Side-chain swaps in a minibinder against a protein-glutamate O-methyltransferase

A binder at this site had to cover a surface of helices, strands and loops on which aromatic and aliphatic side chains lay among charged ones. The chemical problem was to bury the greasy patches without stranding polar groups away from water. The target was a protein-glutamate O-methyltransferase from Enterobacteriaceae, and the binder was a helical protein of 63 residues.

Target sequence: MTSSLPSGQTSLMLQMTQRLALSDAHFRRICQLIYQRAGIVLADHKRDMVYNRLVRRLRTLGLDDFGRYLSMLEANQTSAEWQAFINALTTNLTAFFREAHHFPILAEHARRRHGEYRVWSAAASTGEEPYSIAITLADALGMAPGRWRVFASDIDTEVLEKARSGIYRLSELKTLSPHQLQRYFMRGTGPHDGLVRVRQELANYVEFSSLNLLEKTVQHPWTL

Starting binder: MSEEERIIQFFAARFLAALRRVAPEQRPALYAAAEENLDRFAGQGLSREQLRRVYREALRRLA

Modelled complex:
């Protein structure tokens, strides 16, 4: 009874639901590699994010072992996969108010401008950056209609769906003041305990659209 | 560093992150999309020329 069902379908489902092993040694190797190659310091609390981003690379390459992936990178310093490795770790290390010291610069600049202040967040990911920009502009300029807008785009439509929802775990918002949390977020109740949602009045200032670079003939890059 | 230069660097870092998220072959198309939409984004308090500086600075830092 060993040949009855298409084992390839069952095996793929099992592979897609299994968590691959990411050991402490693998994580330290990743931290060393990204520091040596890009000068980026990864904190320990980013471990799950690092796992989630690199497992996508492993799946793209048909690999099922982090050790083999890292050894492949180390064996070939000119591999095109180095750029994919850097991109996965840099564009997906998102947090509210990432590099927080930059946002006062935005606020100061915006306060000295008249008319509608427009910002393009071209690597929106799961929405932390566009909403951080929105909170900064809301605090600096207020919420009168037409004072500012954030255009947020990403090539990954799955992360944009998460960003549009505006739903986060409260633990992800530790960089926000209690006043900002109360003003811009609603707390979940019951089955949604521990979650927060961006208030609609802030979310109305952020326009999310997918960016599809494969279809160069679109009439407007943001309408598709 | 001047205030103008600081805001150019703020926006350049954001565009650089976008350039790094796409395959190298797609980066010219992303840059072209940014140039084609200069008027749409110029209302962010930056002129068309300042936005071009943002995009050029991001490209310089990518290399």

All structures and outcomes were computed rather than measured, so every effect on binding should be read as a prediction. Each trial was made on, and compared with, the best design so far, called the template.

Trial 1 made the swap A34R in the binder's second helix, where Ala34 packed on the target's Trp120. It was predicted to weaken binding. The arginine only grazed Trp120, and the binder's Asp39 lost its backbone hydrogen bond to the target's Arg118. A long, charged side chain probably fitted poorly where a methyl group had met the indole ring. The template was unchanged.

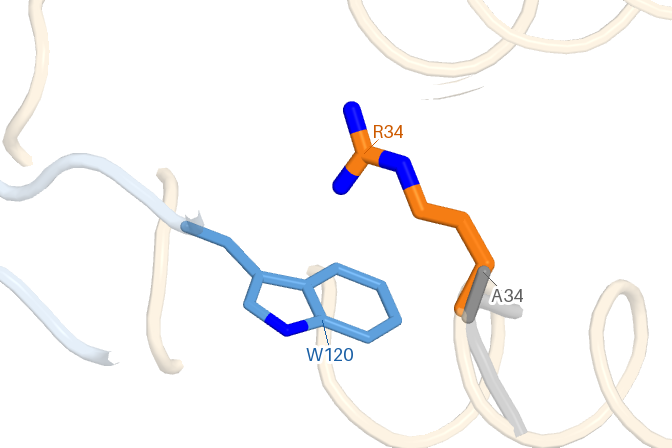
A34R beside the target's Trp120, with the old side chain in gray, the new one in orange and target residues in blue. Throughout, dashed lines are the polar contacts of just the one model drawn; a bond that most other predictions lack is treated as absent in the text.

Trial 2 combined D39S and F41Y in the same helix. The binder's Asp39 made a backbone hydrogen bond to the target's Arg118, and Phe41 rested on the target's Trp120, Phe151 and Trp222. Predicted affinity fell below the template's. In a shifted pose, Ser39 had no steady contact, while Tyr41 lay against Arg118 and Phe151, away from both tryptophans. Either loss could have mattered, and neither swap was kept.

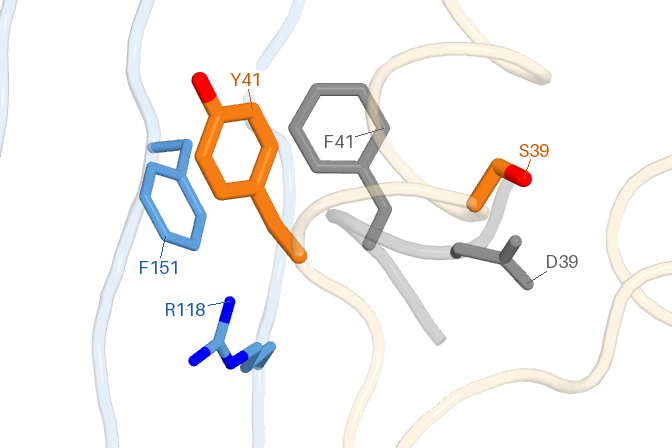
F41Y and D39S near the target's Arg118 and Phe151, with the old binder laid onto the new pose.

Trial 3 introduced Q44A in the loop after the binder's second helix, where Gln44 just brushed the target's Glu116. The mutant showed enhanced binding in the model. The pose shifted, and Ala44 packed on the target's Gly115 and Glu116, forming a backbone-to-backbone hydrogen bond with the latter. The small side chain plausibly let the main chains approach, outweighing losses elsewhere, such as the hydrogen bond from binder Arg14 to target His102. This design became the template.

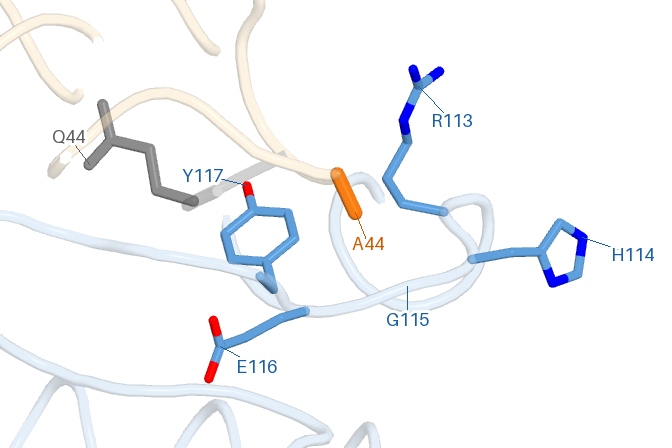
Q44A beside the target's Gly115, Glu116 and neighboring residues, with the old binder laid onto the new pose.

Trial 4 paired E25A with Y31L in the binder's second helix. Glu25 hydrogen-bonded to the target's Tyr35, and Tyr31 packed on the target's Trp222. With both swaps made, the binder was expected to grip more tightly than the template. Neither new residue touched the target steadily, but the binder's Glu3, Arg14 and Phe15 gained contacts with the target's His109, Arg98 backbone and Ala122, respectively. The benefit seemed indirect and could not be assigned to either swap. Both joined Q44A in the template.

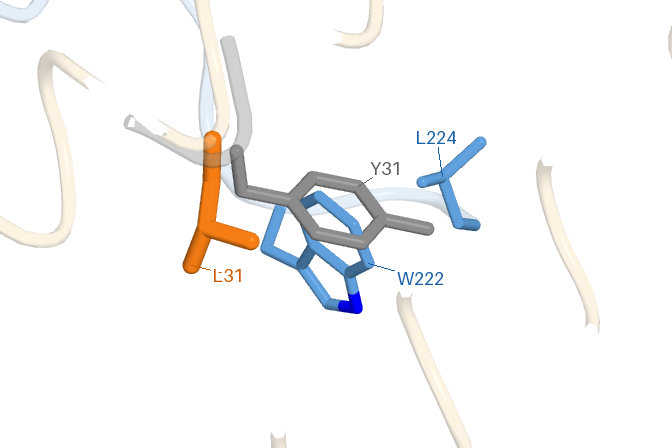
Y31L near the target's Trp222 and Leu224.

Trial 5 tested A34H, again at the binder alanine that rested on the target's Trp120. This swap greatly weakened predicted binding. His34 still packed on Trp120, but the pose moved and the binder's Phe15 came off that ring. Together with the arginine result, this suggested that position 34 had little room for anything larger than alanine. The swap was discarded.

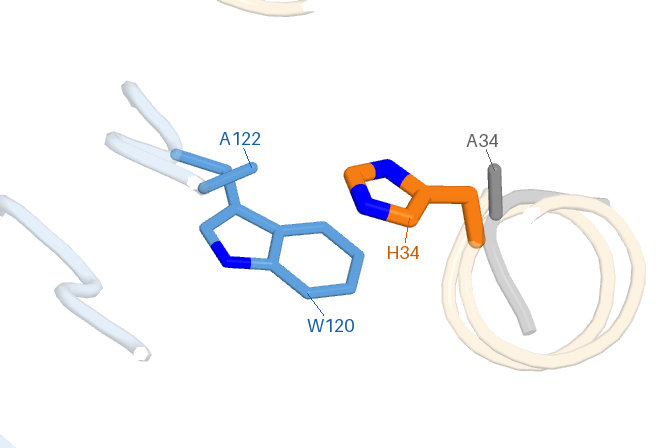
A34H near the target's Trp120 and Ala122, with the old binder laid onto the new pose.

Trial 6 brought I7F and R14K into the binder's first helix. Ile7 packed on the target's Ile105, Leu106 and His109. Arg14 formed a salt bridge with the target's Glu129, packed on Phe103 and hydrogen-bonded to the Arg98 backbone. Computed affinity dropped sharply, and the template stood. The model could not place the binder reliably, leaving the new contacts unknown. Phenylalanine may have been too bulky, or lysine may have lacked arginine's broad hydrogen-bonding surface.

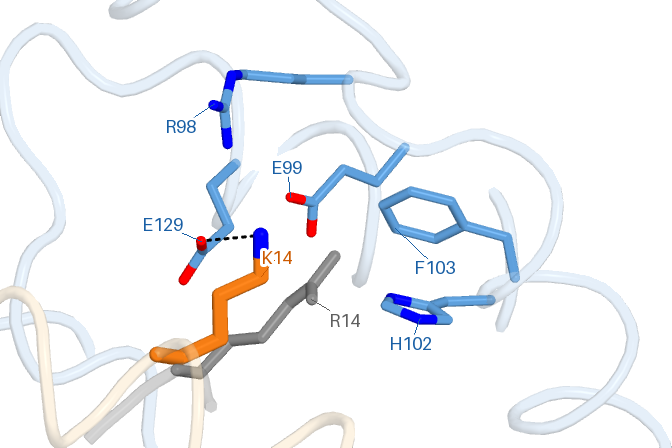
R14K with the target's Arg98, Glu99, His102, Phe103 and Glu129.

Trial 7 made A44N at the binder's loop alanine, which lay against the target's Gly115 and Glu116 and bonded to the Glu116 backbone. Modeled binding was diminished, so alanine stayed. Asn44 kept the packing and a hydrogen bond to that backbone, but the bond no longer joined the two main chains. The binder also lost the links from Asp39 and Tyr55 to the target's Arg118 and Trp120, respectively. The larger side chain probably disturbed the loop's close approach.

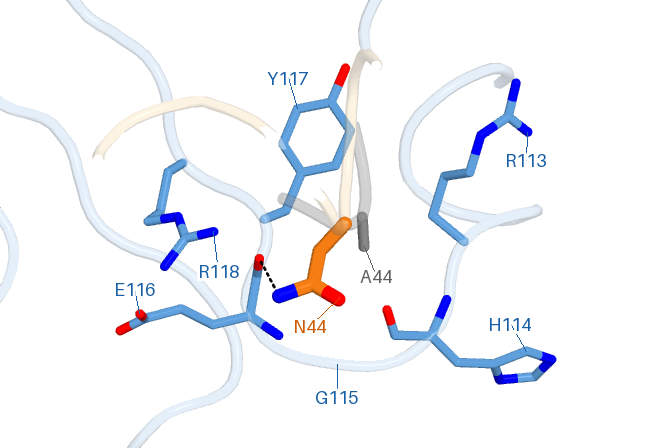
A44N alongside the target segment from Arg113 to Arg118.

Trial 8 combined R14D with A33G. The binder's Arg14 engaged the target's Arg98, Phe103 and Glu129, whereas Ala33 only skimmed the target's Lys216. This binder was expected to hold more loosely than the template and was set aside. In a shifted pose, Asp14 packed on the target's Ser121 and bonded to the Ala122 backbone, but sat near the like charge of Glu129. Gly33 made no steady contact. Trading a salt bridge for repulsion was a likely cost, although glycine could also have loosened the second helix.

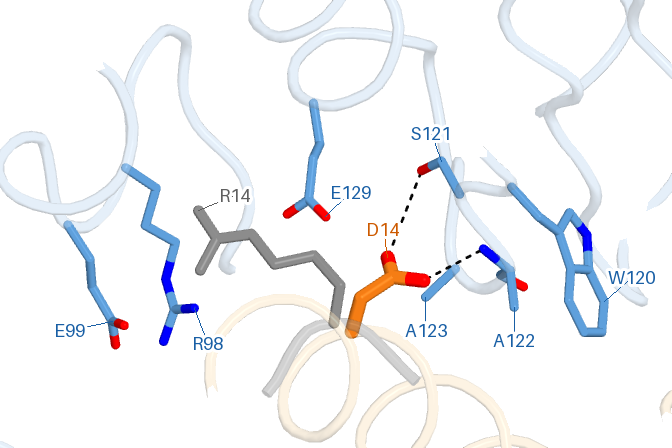
R14D among the target's Arg98, Ser121, Ala122 and Glu129.

Trial 9 placed Y55F in the binder's third helix, where Tyr55 packed on the target's Trp120. Removing the hydroxyl weakened binding in the prediction. Phe55 made no lasting contact with the target, suggesting that the hydroxyl had supplied reach or helped to position the ring. Tyrosine was retained.

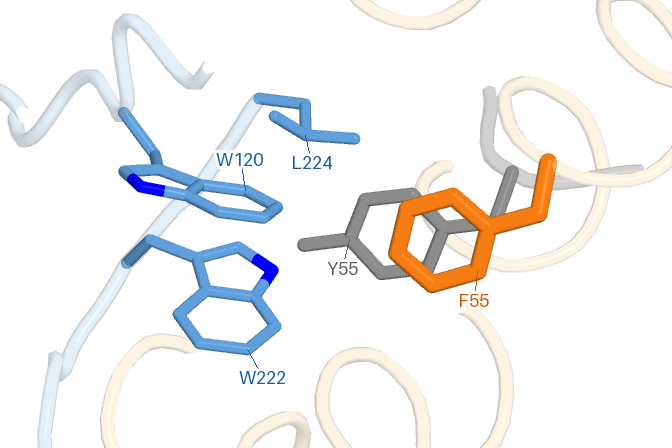
Y55F near the target's Trp120, Trp222 and Leu224.

Trial 10 joined I7L with L31E. The binder's Ile7 lay on the target's Ile105, Leu106 and His109, while Leu31 had no steady target contact. Predicted affinity was far below the template's, and both swaps were dropped. Leu7 kept Ile105 and His109 but missed Leu106, and Glu31 found no partner. The pose shifted, and the binder's Val22 left the target's Ile155 and Leu213. Altered branching or the added charge could have been responsible.

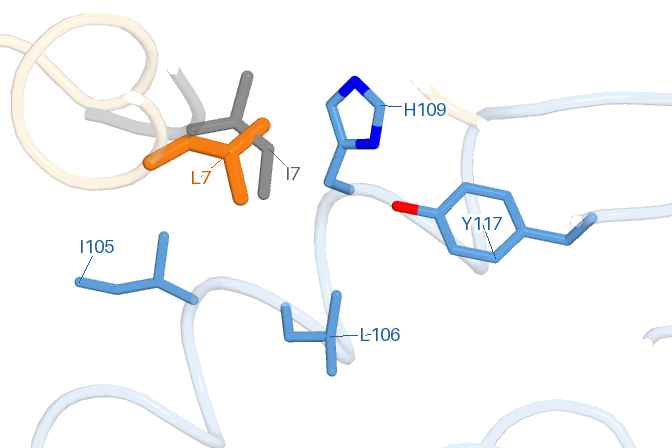
I7L beside the target's Ile105, Leu106, His109 and Tyr117.

Trial 11 paired A18L with A32S. Ala18, in the binder's first helix, sat on the target's Ala122 and Ala123, and Ala32 lacked a steady contact. The double mutant showed much poorer modeled binding and was not kept. Leu18 touched only Ala122, Ser32 found no partner, and the binder's Arg14 lost the target's Arg98 and Phe103 while gaining His102. Leucine may have propped the helix away from a close-fitting surface, though its effect was not isolated.

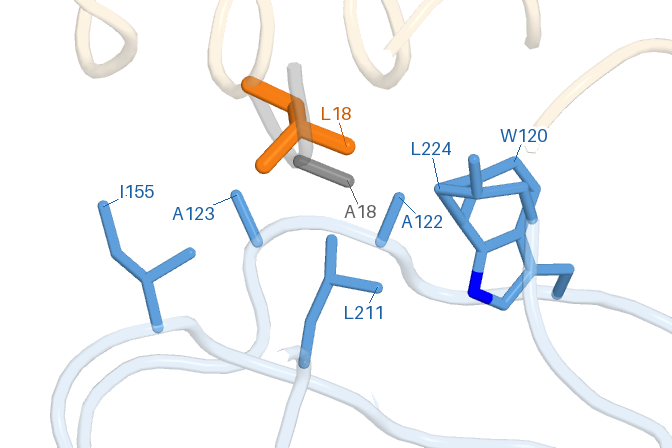
A18L near the target's Trp120, Ala122, Ala123 and Ile155.

Trial 12 examined L31E alone, at a binder leucine with no steady hold on the target. Once it was made, the predicted grip was far looser than the template's. Glu31 likewise made no steady contact, yet the pose shifted and the binder's Ala18 and Val22 lost the target's Ala123 and Ile155, respectively. Position 31 may therefore have supported the binder's own packing, which a charge could upset. The swap was rejected, and it could by itself account for trial 10, leaving the effect of I7L unresolved.

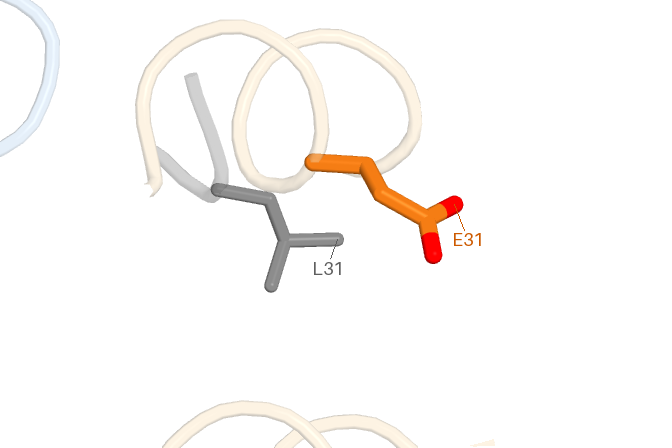
L31E, with the old binder laid onto the new pose and no target residue near enough to be drawn.

Trial 13 made F10A and A44I. The binder's Phe10 covered the target's His102, Phe103 and Leu106, and Ala44 adjoined the target's Gly115 and Glu116. Together the swaps were predicted to weaken binding greatly, and neither was kept. Ala10 reached only His102. Ile44 spread along the target from Arg113 to Glu116, with a backbone hydrogen bond to Arg113 in place of the one to Glu116. Lost aromatic packing was a plausible cause, but bulk in the loop may have contributed.

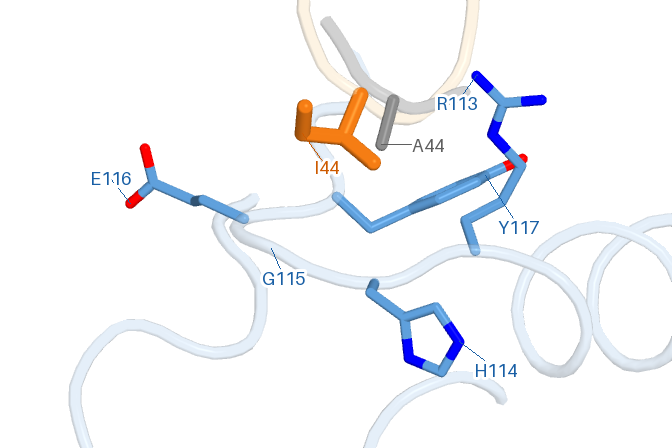
A44I alongside the target segment from Arg113 to Tyr117.

Trial 14 combined E3M and L46V. Glu3, near the binder's amino terminus, packed on the target's His109 and Arg112, and the loop residue Leu46 lightly touched His109. Computed affinity declined steeply, leaving the template in place. Met3 packed on the target's Glu108 and His109 but not Arg112, and Val46 had no steady contact. The binder's Arg40 also lost its backbone hydrogen bond to the target's Arg118. An acid may have suited this basic edge better, although the two swaps were not separated.

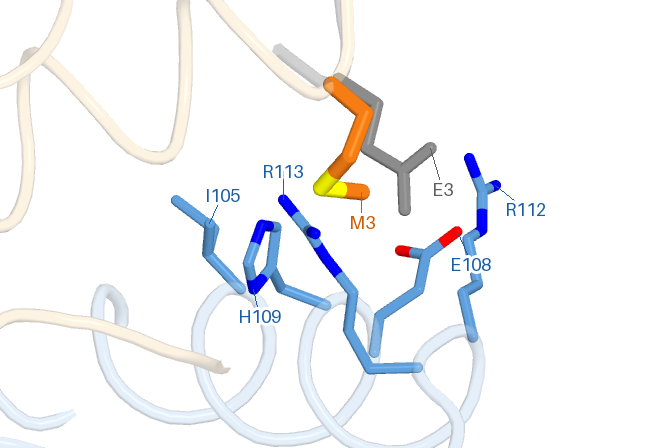
E3M near the target's Glu108, His109 and Arg112.

Trial 15 introduced V22I and L30R. Val22, in a binder loop, packed on the target's Ile155 and Leu213, and Leu30, in the second helix, packed on the target's Trp120 and Leu213. Binding of the mutant was strongly diminished in the model. The pose shifted, leaving Ile22 in faint contact with the target's Arg37 and Ala38, and Arg30 just grazing Ile155 and Leu213. Charge at this greasy patch was a likely penalty, though the larger isoleucine could have shared the blame. Neither swap was carried forward.

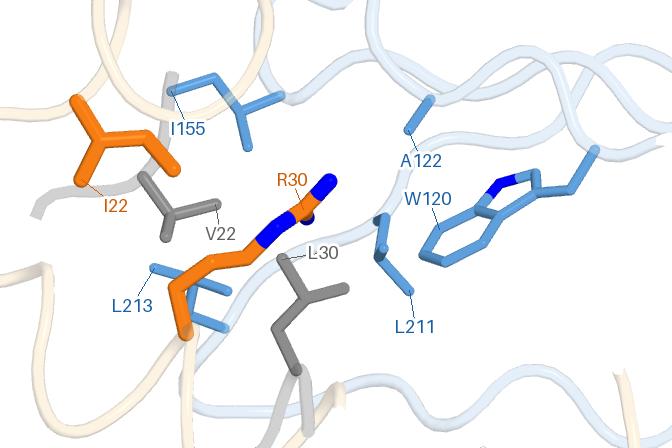
L30R and V22I near the target's Trp120, Ile155 and Leu213, with the old binder laid onto the new pose.

Trial 16 tested Y55T at the binder tyrosine that leaned on the target's Trp120. With this swap, the binder was expected to hold far more loosely than the template, so it was discarded. Thr55 had no steady contact, and the binder's Ala44 stopped packing on the target's Glu116. Since phenylalanine had also lost Trp120, the position appeared to need both the ring and the hydroxyl of tyrosine.

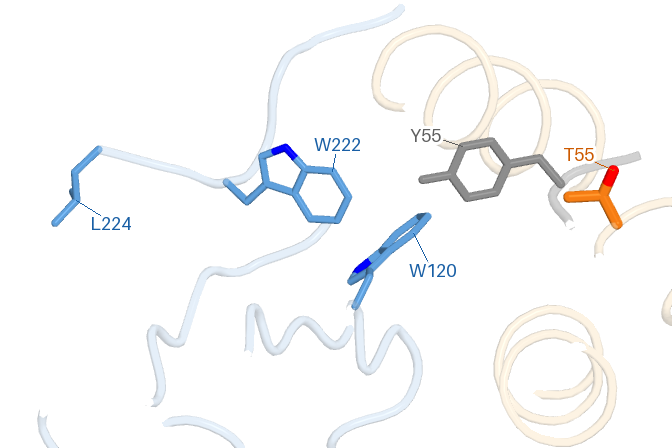
Y55T near the target's Trp120, Trp222 and Leu224.

The best design overall came from trial 4 and carried E25A, Y31L and Q44A. It was predicted to bind better than the starting binder, and its interface was modeled with confidence.

Final binder: MSEEERIIQFFAARFLAALRRVAPAQRPALLAAAEENLDRFAGAGLSREQLRRVYREALRRLA

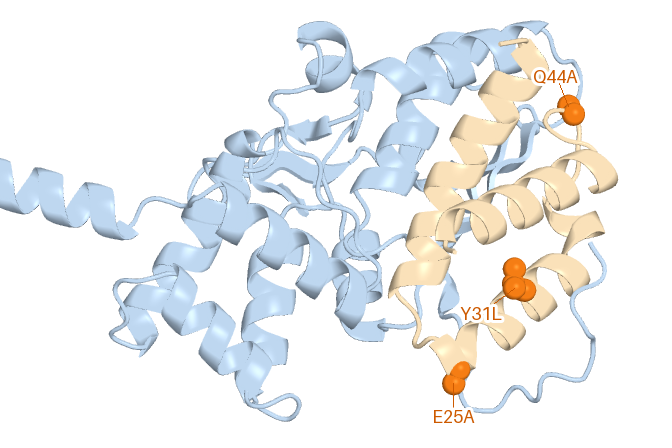
The final complex, with the target in pale blue, the binder in pale orange and the side chains that differ from the start as orange spheres.

The predictions favored a binder that surrounded the target's Trp120 with Phe15, Leu30, Ala34, Phe41 and Tyr55, keeping position 34 small and position 55 a tyrosine. They also favored alanine at binder position 44, where the backbone could pair with the target's Glu116, and nonpolar leucine at position 31, even without a steady target contact.

Other preferences rested on paired swaps and were less certain. The binder's Ile7 and Phe10 supplied hydrophobic cover around the target's Leu106, Ala18 fitted closely against the target's Ala122 and Ala123, and Val22 met the target's Ile155 and Leu213. Binder Arg14 complemented target Glu129, and binder Glu3 lay beside target Arg112. The predictions argued for preserving the backbone hydrogen bonds to the target's Arg118, and for avoiding bulk at binder positions 18, 34 and 44, charge at 30 and 31, and an acid facing the target's Glu129.